The target is a HigB family toxin from a type II toxin-antitoxin system of Hymenobacter.

Target sequence: MVIIKLQPLRDFIAAYPDARASLSQWITTVEQADWGTPNELKSVYPNASLVANDRVVFNISGNRYRLVVLIIYRVRTVFIRFIGPHSAYDQLDVATV

Starting nanobody binder, numbered sequentially along the chain: EVQLVESGGGLVRAGGSLRLSCAASLRIDSSDFIIVGWFRQDPGKEREFVAAIEGRDGYTSYPDSVKGRFTISKDNARNAVYLQMNNLKPEDTAVYYCAVNDAEIDDGSEGFYWGQGTQVTVSS

The two are predicted to dock like this:
């Protein structure tokens, strides 16, 4: 999968260093993946939440952080829409971020 | 409106090579959210993903079925995307489509603009 863009994730790690291990593993796993369907993603991340408008929500560093992405499976592309603490995530309209 | 025109299809013997071209009417490097892809389709089947390239930085993706044989590339000055197909097999016979997605404009639904397709036929 192609991740667009990595810089927000790197900036987040600089601000929240306890996310480094979890987020770095997520990046490696996604870059090596070839997910053509949501079911293929769920086989690797069974706890990921599939949301409306092709949004997917991941837990990062346990329950401390949420990562929201938009996935265009047909072109194997993942767009970073939000990364932040759970409290900031609770204020989002995840389907439209 | 987005227009895509494919060219370069034809008849080739197994083991041969073809280079497909896709001319786009939009600037494929205009944002970080533009993806150009190649797809192929057999009659009566769904379109199969073949390759994708990100329009600004040129990151690429391929399914395992074509890795090492096919290469997607771009020329931003010409707003063109190419598919170099090497070591062609009869199983690669299909109509090949160029497609573009702009995720920044797509309000949460899959928005693809498709070309009309070009036939590739690989004979043994």
């Amino acid at each position: 999968m192609v991740i667009i863009k990595l810089q927000p994730l790197r900036d987040f790690i600089a601000a929240y260093p306890d996310a480094r291990a979890s987020l770095s593993q997520w990046i490696t796993t996604v870059e090596q993946a070839d997910w053509g369907t949501p079911n293929e993603l769920k086989s690797v991340y069974p706890n990921a939440s599939l949301v409306a408008n092709d949004r997917v929500v991941f837990n990062i560093s346990g329950n401390r952080y949420r990562l929201v992405v938009l996935i265009i499976y047909r072109v194997r592309t993942v767009f970073i829409r939000f990364i932040g603490p759970h409290s900031a995530y609770d204020q989002l309209d995840v389907a439209t971020v | 409106e987005v227009q895509l025109v494919e060219s370069g299809g034809g008849l080739v013997r197994a083991g041969g090579s073809l280079r497909l071209s896709c001319a786009a009417s939009l600037r494929i490097d205009s944002s970080d959210f533009i993806i150009v892809g190649w797809f192929r389709q057999d009659p009566g089947k769904e379109r199969e993903f073949v390759a994708a390239i990100e329009g600004r930085d040129g990151y690429t993706s391929y399914p395992d079925s074509v890795k090492g044989r096919f290469t997607i590339s771009k020329d931003n000055a010409r707003n063109a995307v190419y598919l170099q197909m090497n070591n062609l097999k009869p199983e690669d016979t299909a109509v090949y489509y160029c497609a573009v997605n702009d995720a920044e404009i797509d309000d949460g639904s899959e928005g693809f603009y498709w070309g009309q397709g070009t036939q590739v036929t690989v004979s043994s």

All structures and binding effects here are computed estimates, and none has been tested by experiment.

## Variant 1: F33A

The binder's F33, in CDR1, rests against the target's F79. What happens to binding with F33A?

Result: Binding probably stays level, so the starting design is kept. A33 only grazes F79, which suggests the phenyl ring was contributing little.

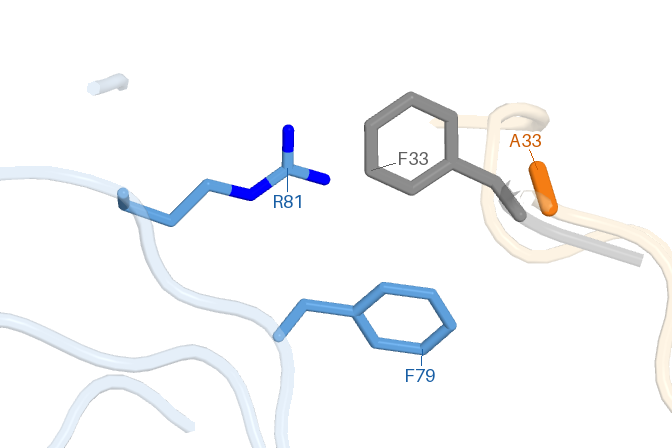
F33A near the target's F79 and R81, with the old side chain gray, the new one orange and target residues blue. In every panel, a dashed line is a polar contact in that particular model; some don't hold up in repeat predictions, and the text doesn't count them.

## Variant 2: N101D and F112L

In CDR3, N101 skims the target's I72, while F112 lies against its I72, R74 and V75. How does a binder with N101D and F112L compare?

Result: It probably underperforms the starting design, and both edits are dropped. No reliable pose emerges. A charge beside greasy I72 or the loss of the ring could be responsible.

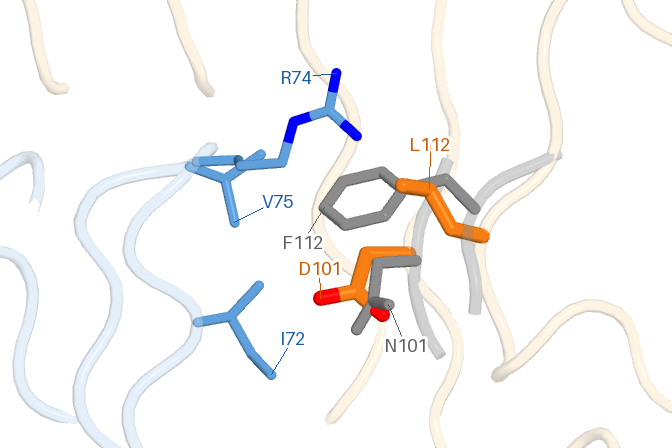
N101D and F112L near the target's I72, R74 and V75.

## Variant 3: F33Y

Does F33Y, which adds a hydroxyl to the ring touching the target's F79, favour binding or disfavour it?

Result: It is predicted to favour it and is carried forward. Y33 keeps the F79 contact and shows no new one. Its hydroxyl may suit a spot near the target's polar R81.

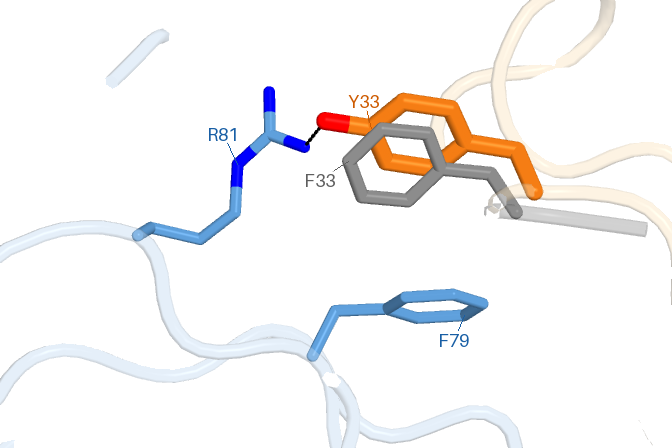
F33Y near the target's F79 and R81.

## Variant 4: Y59P

Y59, in CDR2, sits against the target's V2. What happens to binding with Y59P?

Result: Binding probably deteriorates, and Y59 stays. The complex cannot be placed with confidence. Proline removes the aromatic surface and restricts the backbone, and either could unsettle CDR2.

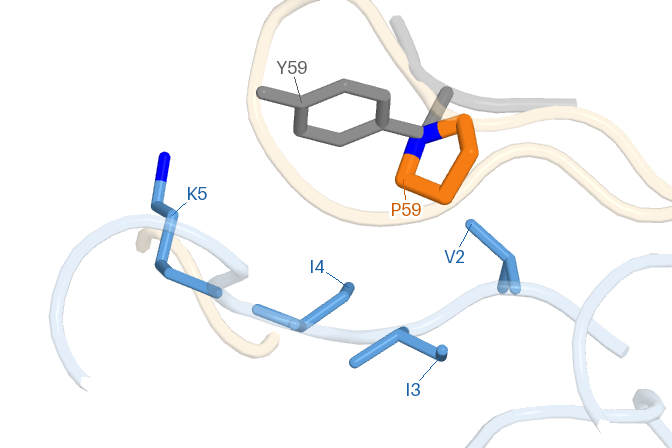
Y59P near the target's V2, I3, I4 and K5.

## Variant 5: T60V

T60, in CDR2, only brushes the target's V2. How does T60V compare with the best design so far?

Result: It probably matches it and is not kept. V60 is just as peripheral, which may explain the indifference. Elsewhere, Y33 reaches the target's R81 and Y59 its I4, without evident benefit.

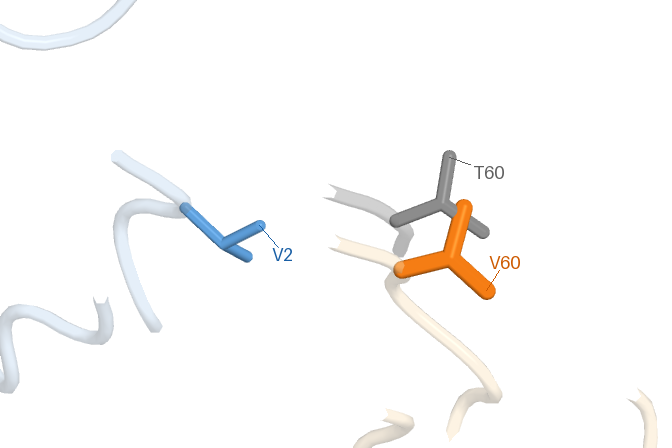
T60V near the target's V2.

## Variant 6: Y33R

The binder's Y33 leans on the target's F79. Does Y33R favour binding or disfavour it?

Result: It is predicted to disfavour it strongly, and Y33 stays. No dependable pose is found. Since alanine was tolerated here, the likely problem is a positive charge near the target's R81, more than the missing ring.

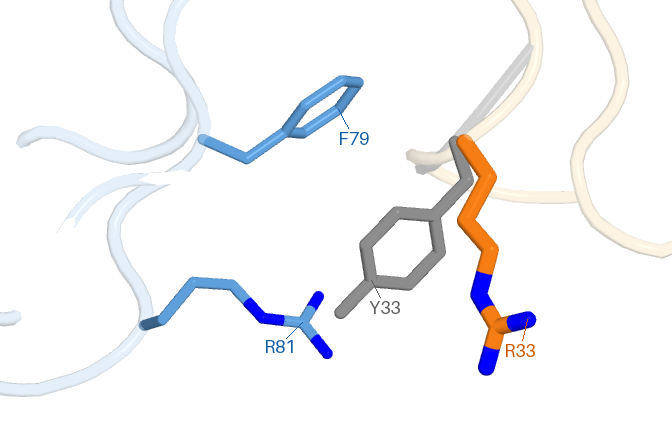
Y33R near the target's F79 and R81.

## Variant 7: I105E and D107R

In CDR3, I105 has no lasting target contact, while D107 forms a salt bridge with the target's R55. What happens to binding with I105E and D107R?

Result: Binding probably improves greatly, and both edits are carried forward. E105 also lacks a stable contact, R107 merely grazes the target's D54, and the binder's S109 loses its hydrogen bonds to D54. Meanwhile, Y33, F49 and Y59 gain contacts with the target's R81, R74 and I4, respectively. The binder may settle differently, but the edited residues' own contacts do not explain the gain.

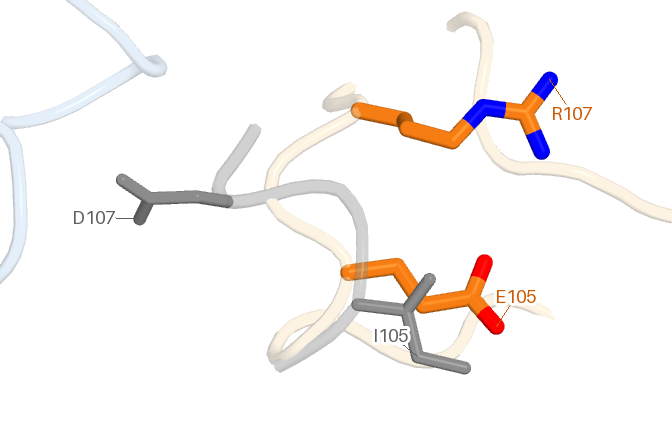
I105E and D107R, with no target residue close enough to be drawn.

## Variant 8: Y33F and N101W

Y33 now touches the target's F79 and R81, and N101 skims its I72. How does a binder with Y33F and N101W compare with the best design so far?

Result: It probably underperforms it by a wide margin, and neither edit is kept. F33 retains only F79. W101 presses against I72 and F79, while the binder's A103 loses I72. Crowding by tryptophan and removal of the hydroxyl could both contribute.

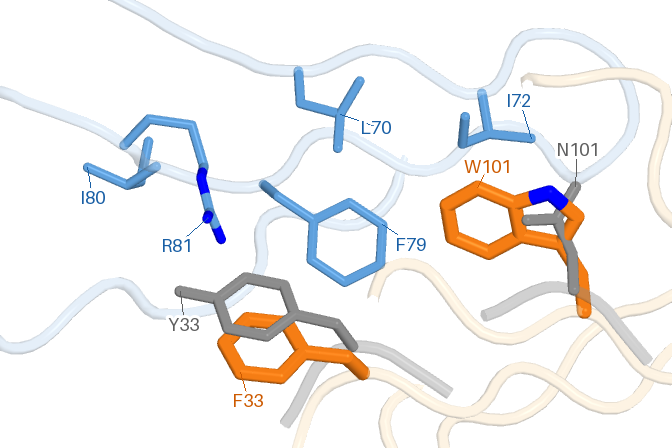
Y33F and N101W near the target's L70, I72, F79, I80 and R81.

## Variant 9: N101H

Does N101H alone, at the position skimming the target's I72, favour binding or disfavour it?

Result: It is predicted to disfavour it and is dropped. H101 makes fuller contact with I72, and S109 regains its hydrogen bonds to the target's D54. A rigid polar ring may fit this hydrophobic spot poorly despite touching more of it.

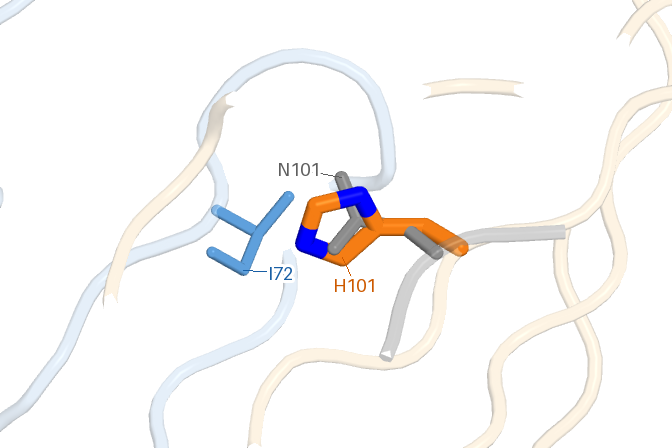
N101H near the target's I72.

## Variant 10: E54Q

The binder's E54, in CDR2, lies against the target's I4. What happens to binding with E54Q?

Result: Binding probably improves, and the edit is carried forward. Q54 keeps the same contact. A neutral amide is likely easier than a charged carboxylate to shield from water beside isoleucine.

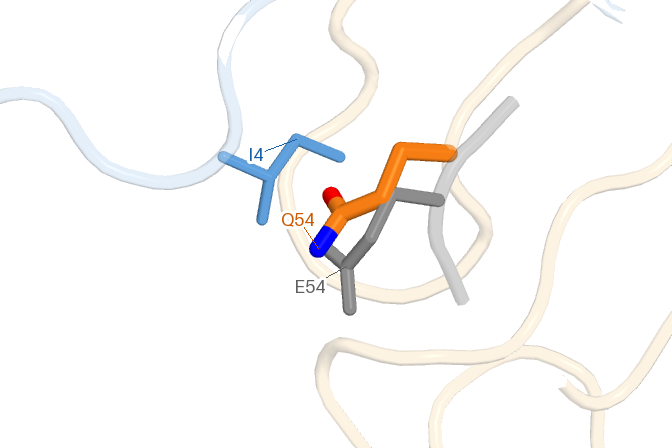
E54Q near the target's I4.

## Variant 11: S61D

S61, in CDR2, lightly touches the target's V2, V75 and R76. How does S61D compare with the best design so far?

Result: It probably falls far short, and S61 stays. D61 rests on V2 without pairing with R76. Y33 loses a hydrogen bond to the target's R81, while S109 gains one to its D54. The added charge may be poorly placed beside V2 and near the target's acidic D34.

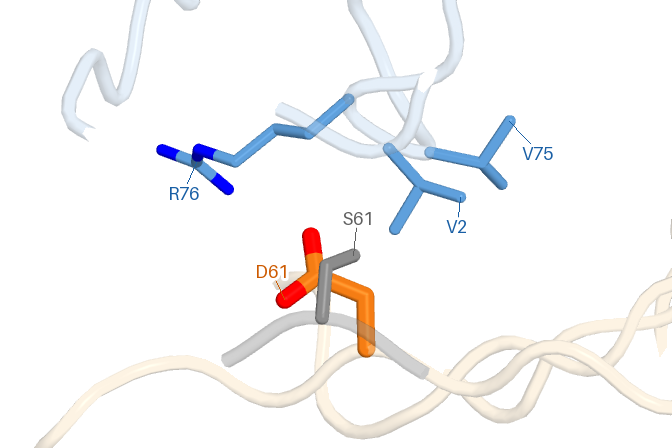
S61D near the target's V2, V75 and R76.

## Variant 12: I35V

I35, in CDR1, contacts the target's V75, T77 and F79. Does I35V favour binding or disfavour it?

Result: Neither, the prediction suggests, so I35 stays. The shorter valine loses F79 but holds V75 and T77, which seems sufficient.

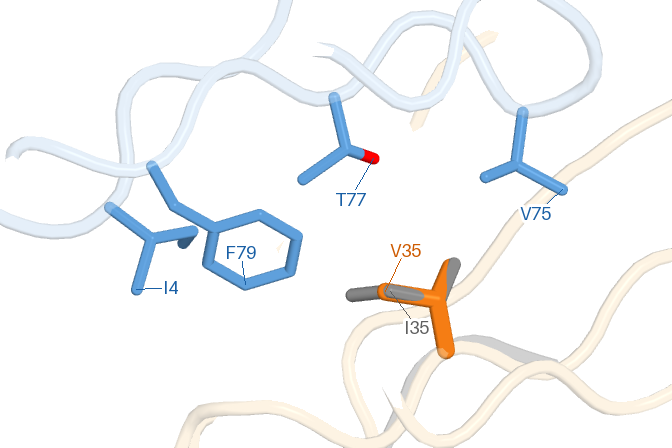
I35V near the target's I4, V75, T77 and F79.

## Variant 13: N101Q

The binder's N101 still just reaches the target's I72. What happens to binding with N101Q?

Result: Binding probably stays level, and the edit is not kept. Q101 touches I72 just as lightly. Changes elsewhere may cancel out: gains include a salt bridge from E104 to the target's R81, but Y33 loses its hydrogen bond to R81 and F112 its contact with the target's R74.

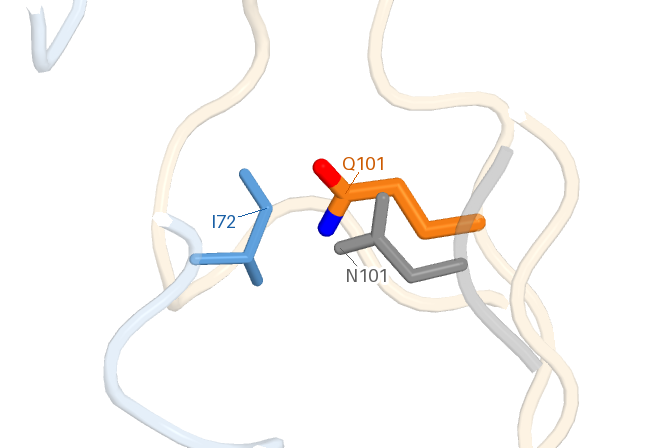
N101Q near the target's I72.

## Variant 14: D32N and D57N

D32 in CDR1 and D57 in CDR2 both form salt bridges with the target's K5. How does a binder with D32N and D57N compare with the best design so far?

Result: It probably underperforms it, and both aspartates stay. N32 still touches K5 and N57 grazes the target's I4, but both salt bridges vanish, the likeliest cost. Y33 and Y59 also lose packing against the target's R81 and I4.

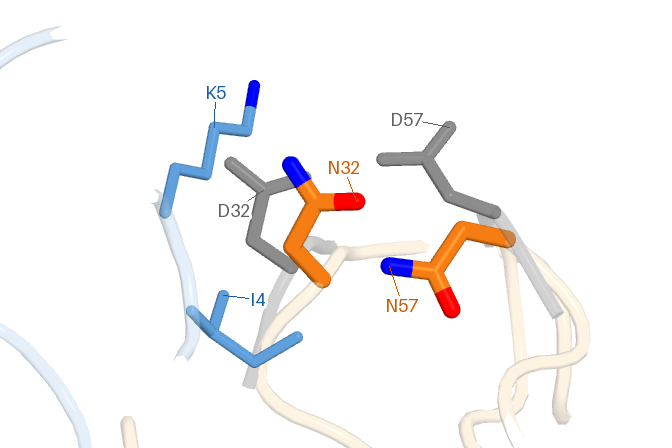
D32N and D57N near the target's I4 and K5.

## Variant 15: D32S

Does D32S, which replaces just one of the acids paired with the target's K5, favour binding or disfavour it?

Result: It is predicted to disfavour it and is dropped. S32 only brushes the target's I4, K5 and F79, and Y33 again loses packing against R81. D57 apparently cannot make up for the missing charge.

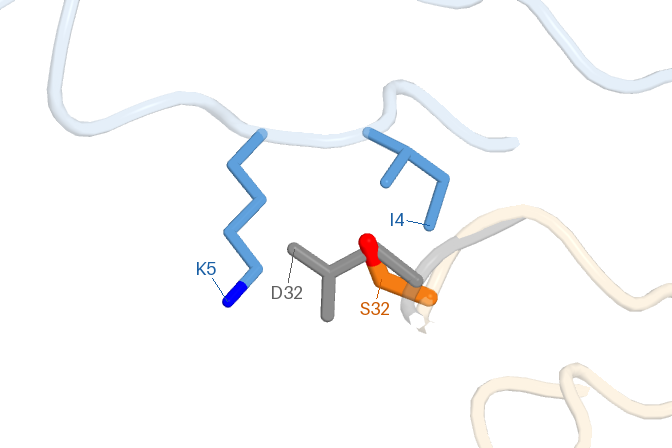
D32S near the target's I4 and K5.

## Variant 16: A52K

A52, in CDR2, sits against the target's V75. What happens to binding with A52K?

Result: Binding probably deteriorates sharply, and A52 stays. K52 keeps V75, reaches the target's V2 and hydrogen-bonds to its T77. However, Y33 comes away from the target's R81 and Y59 from its I4. A long, charged side chain among valines may disrupt more than it adds.

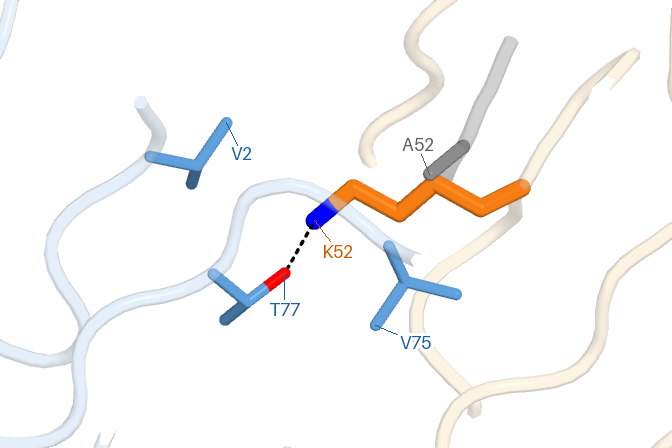
A52K near the target's V2, V75 and T77.

## Variant 17: S61H and N101V

S61 makes glancing contact with the target's V2, V75 and R76, as N101 does with its I72. How does a binder with S61H and N101V compare with the best design so far?

Result: It probably outperforms it, and both edits are carried forward. H61 hydrogen-bonds to the target's D34 and lies against R76, while V101 grazes I72 and V75. Both suit their surroundings chemically, but their contributions cannot be separated.

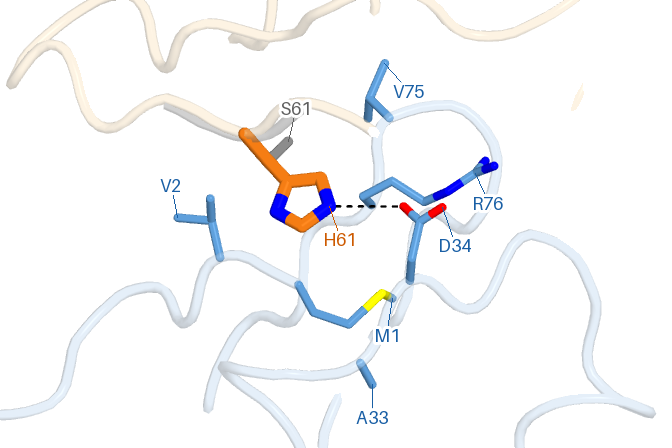
S61H near the target's M1, V2, A33, D34, V75 and R76.

## What the target asks of a binder

The best design overall carries F33Y, E54Q, S61H, N101V, I105E and D107R. Its modelled interface is confident, and it is predicted to bind far better than the starting design.

Final sequence: EVQLVESGGGLVRAGGSLRLSCAASLRIDSSDYIIVGWFRQDPGKEREFVAAIQGRDGYTHYPDSVKGRFTISKDNARNAVYLQMNNLKPEDTAVYYCAVVDAEEDRGSEGFYWGQGTQVTVSS

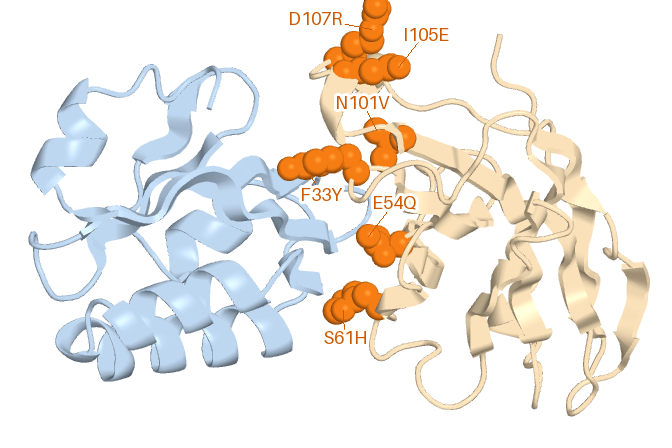
The final complex, with the target pale blue, the binder pale orange and side chains that differ from the start as orange spheres.

The predictions favour hydrophobic coverage of the target's I72, V75 and F79, supplied by the binder's I35 (valine also serves), A52, A103 and F112. Framework residues F39, F49 and W114 extend this over the target's R74 to R76. On the target's V2 and I4, they favour aromatic Y59 and neutral Q54.

Around this core, the modelled binder meets positive charges with acids: D32 and D57 pair with the target's K5, E104 with R81, and D106 with R55. Tyrosine is preferred at binder position 33, where it ends up touching F79 and hydrogen-bonding to R81. Histidine at 61 with valine at 101 is favoured as a pair, as is E105 with R107, though the latter gain remains unexplained.

The predictions argue against arginine at binder position 33, lysine at 52, proline at 59, aspartate at 61, bulky rings at 101 and removing the charge at 32. Extra contacts alone are not enough: each side chain seems to need the size and charge that suit its patch of the target.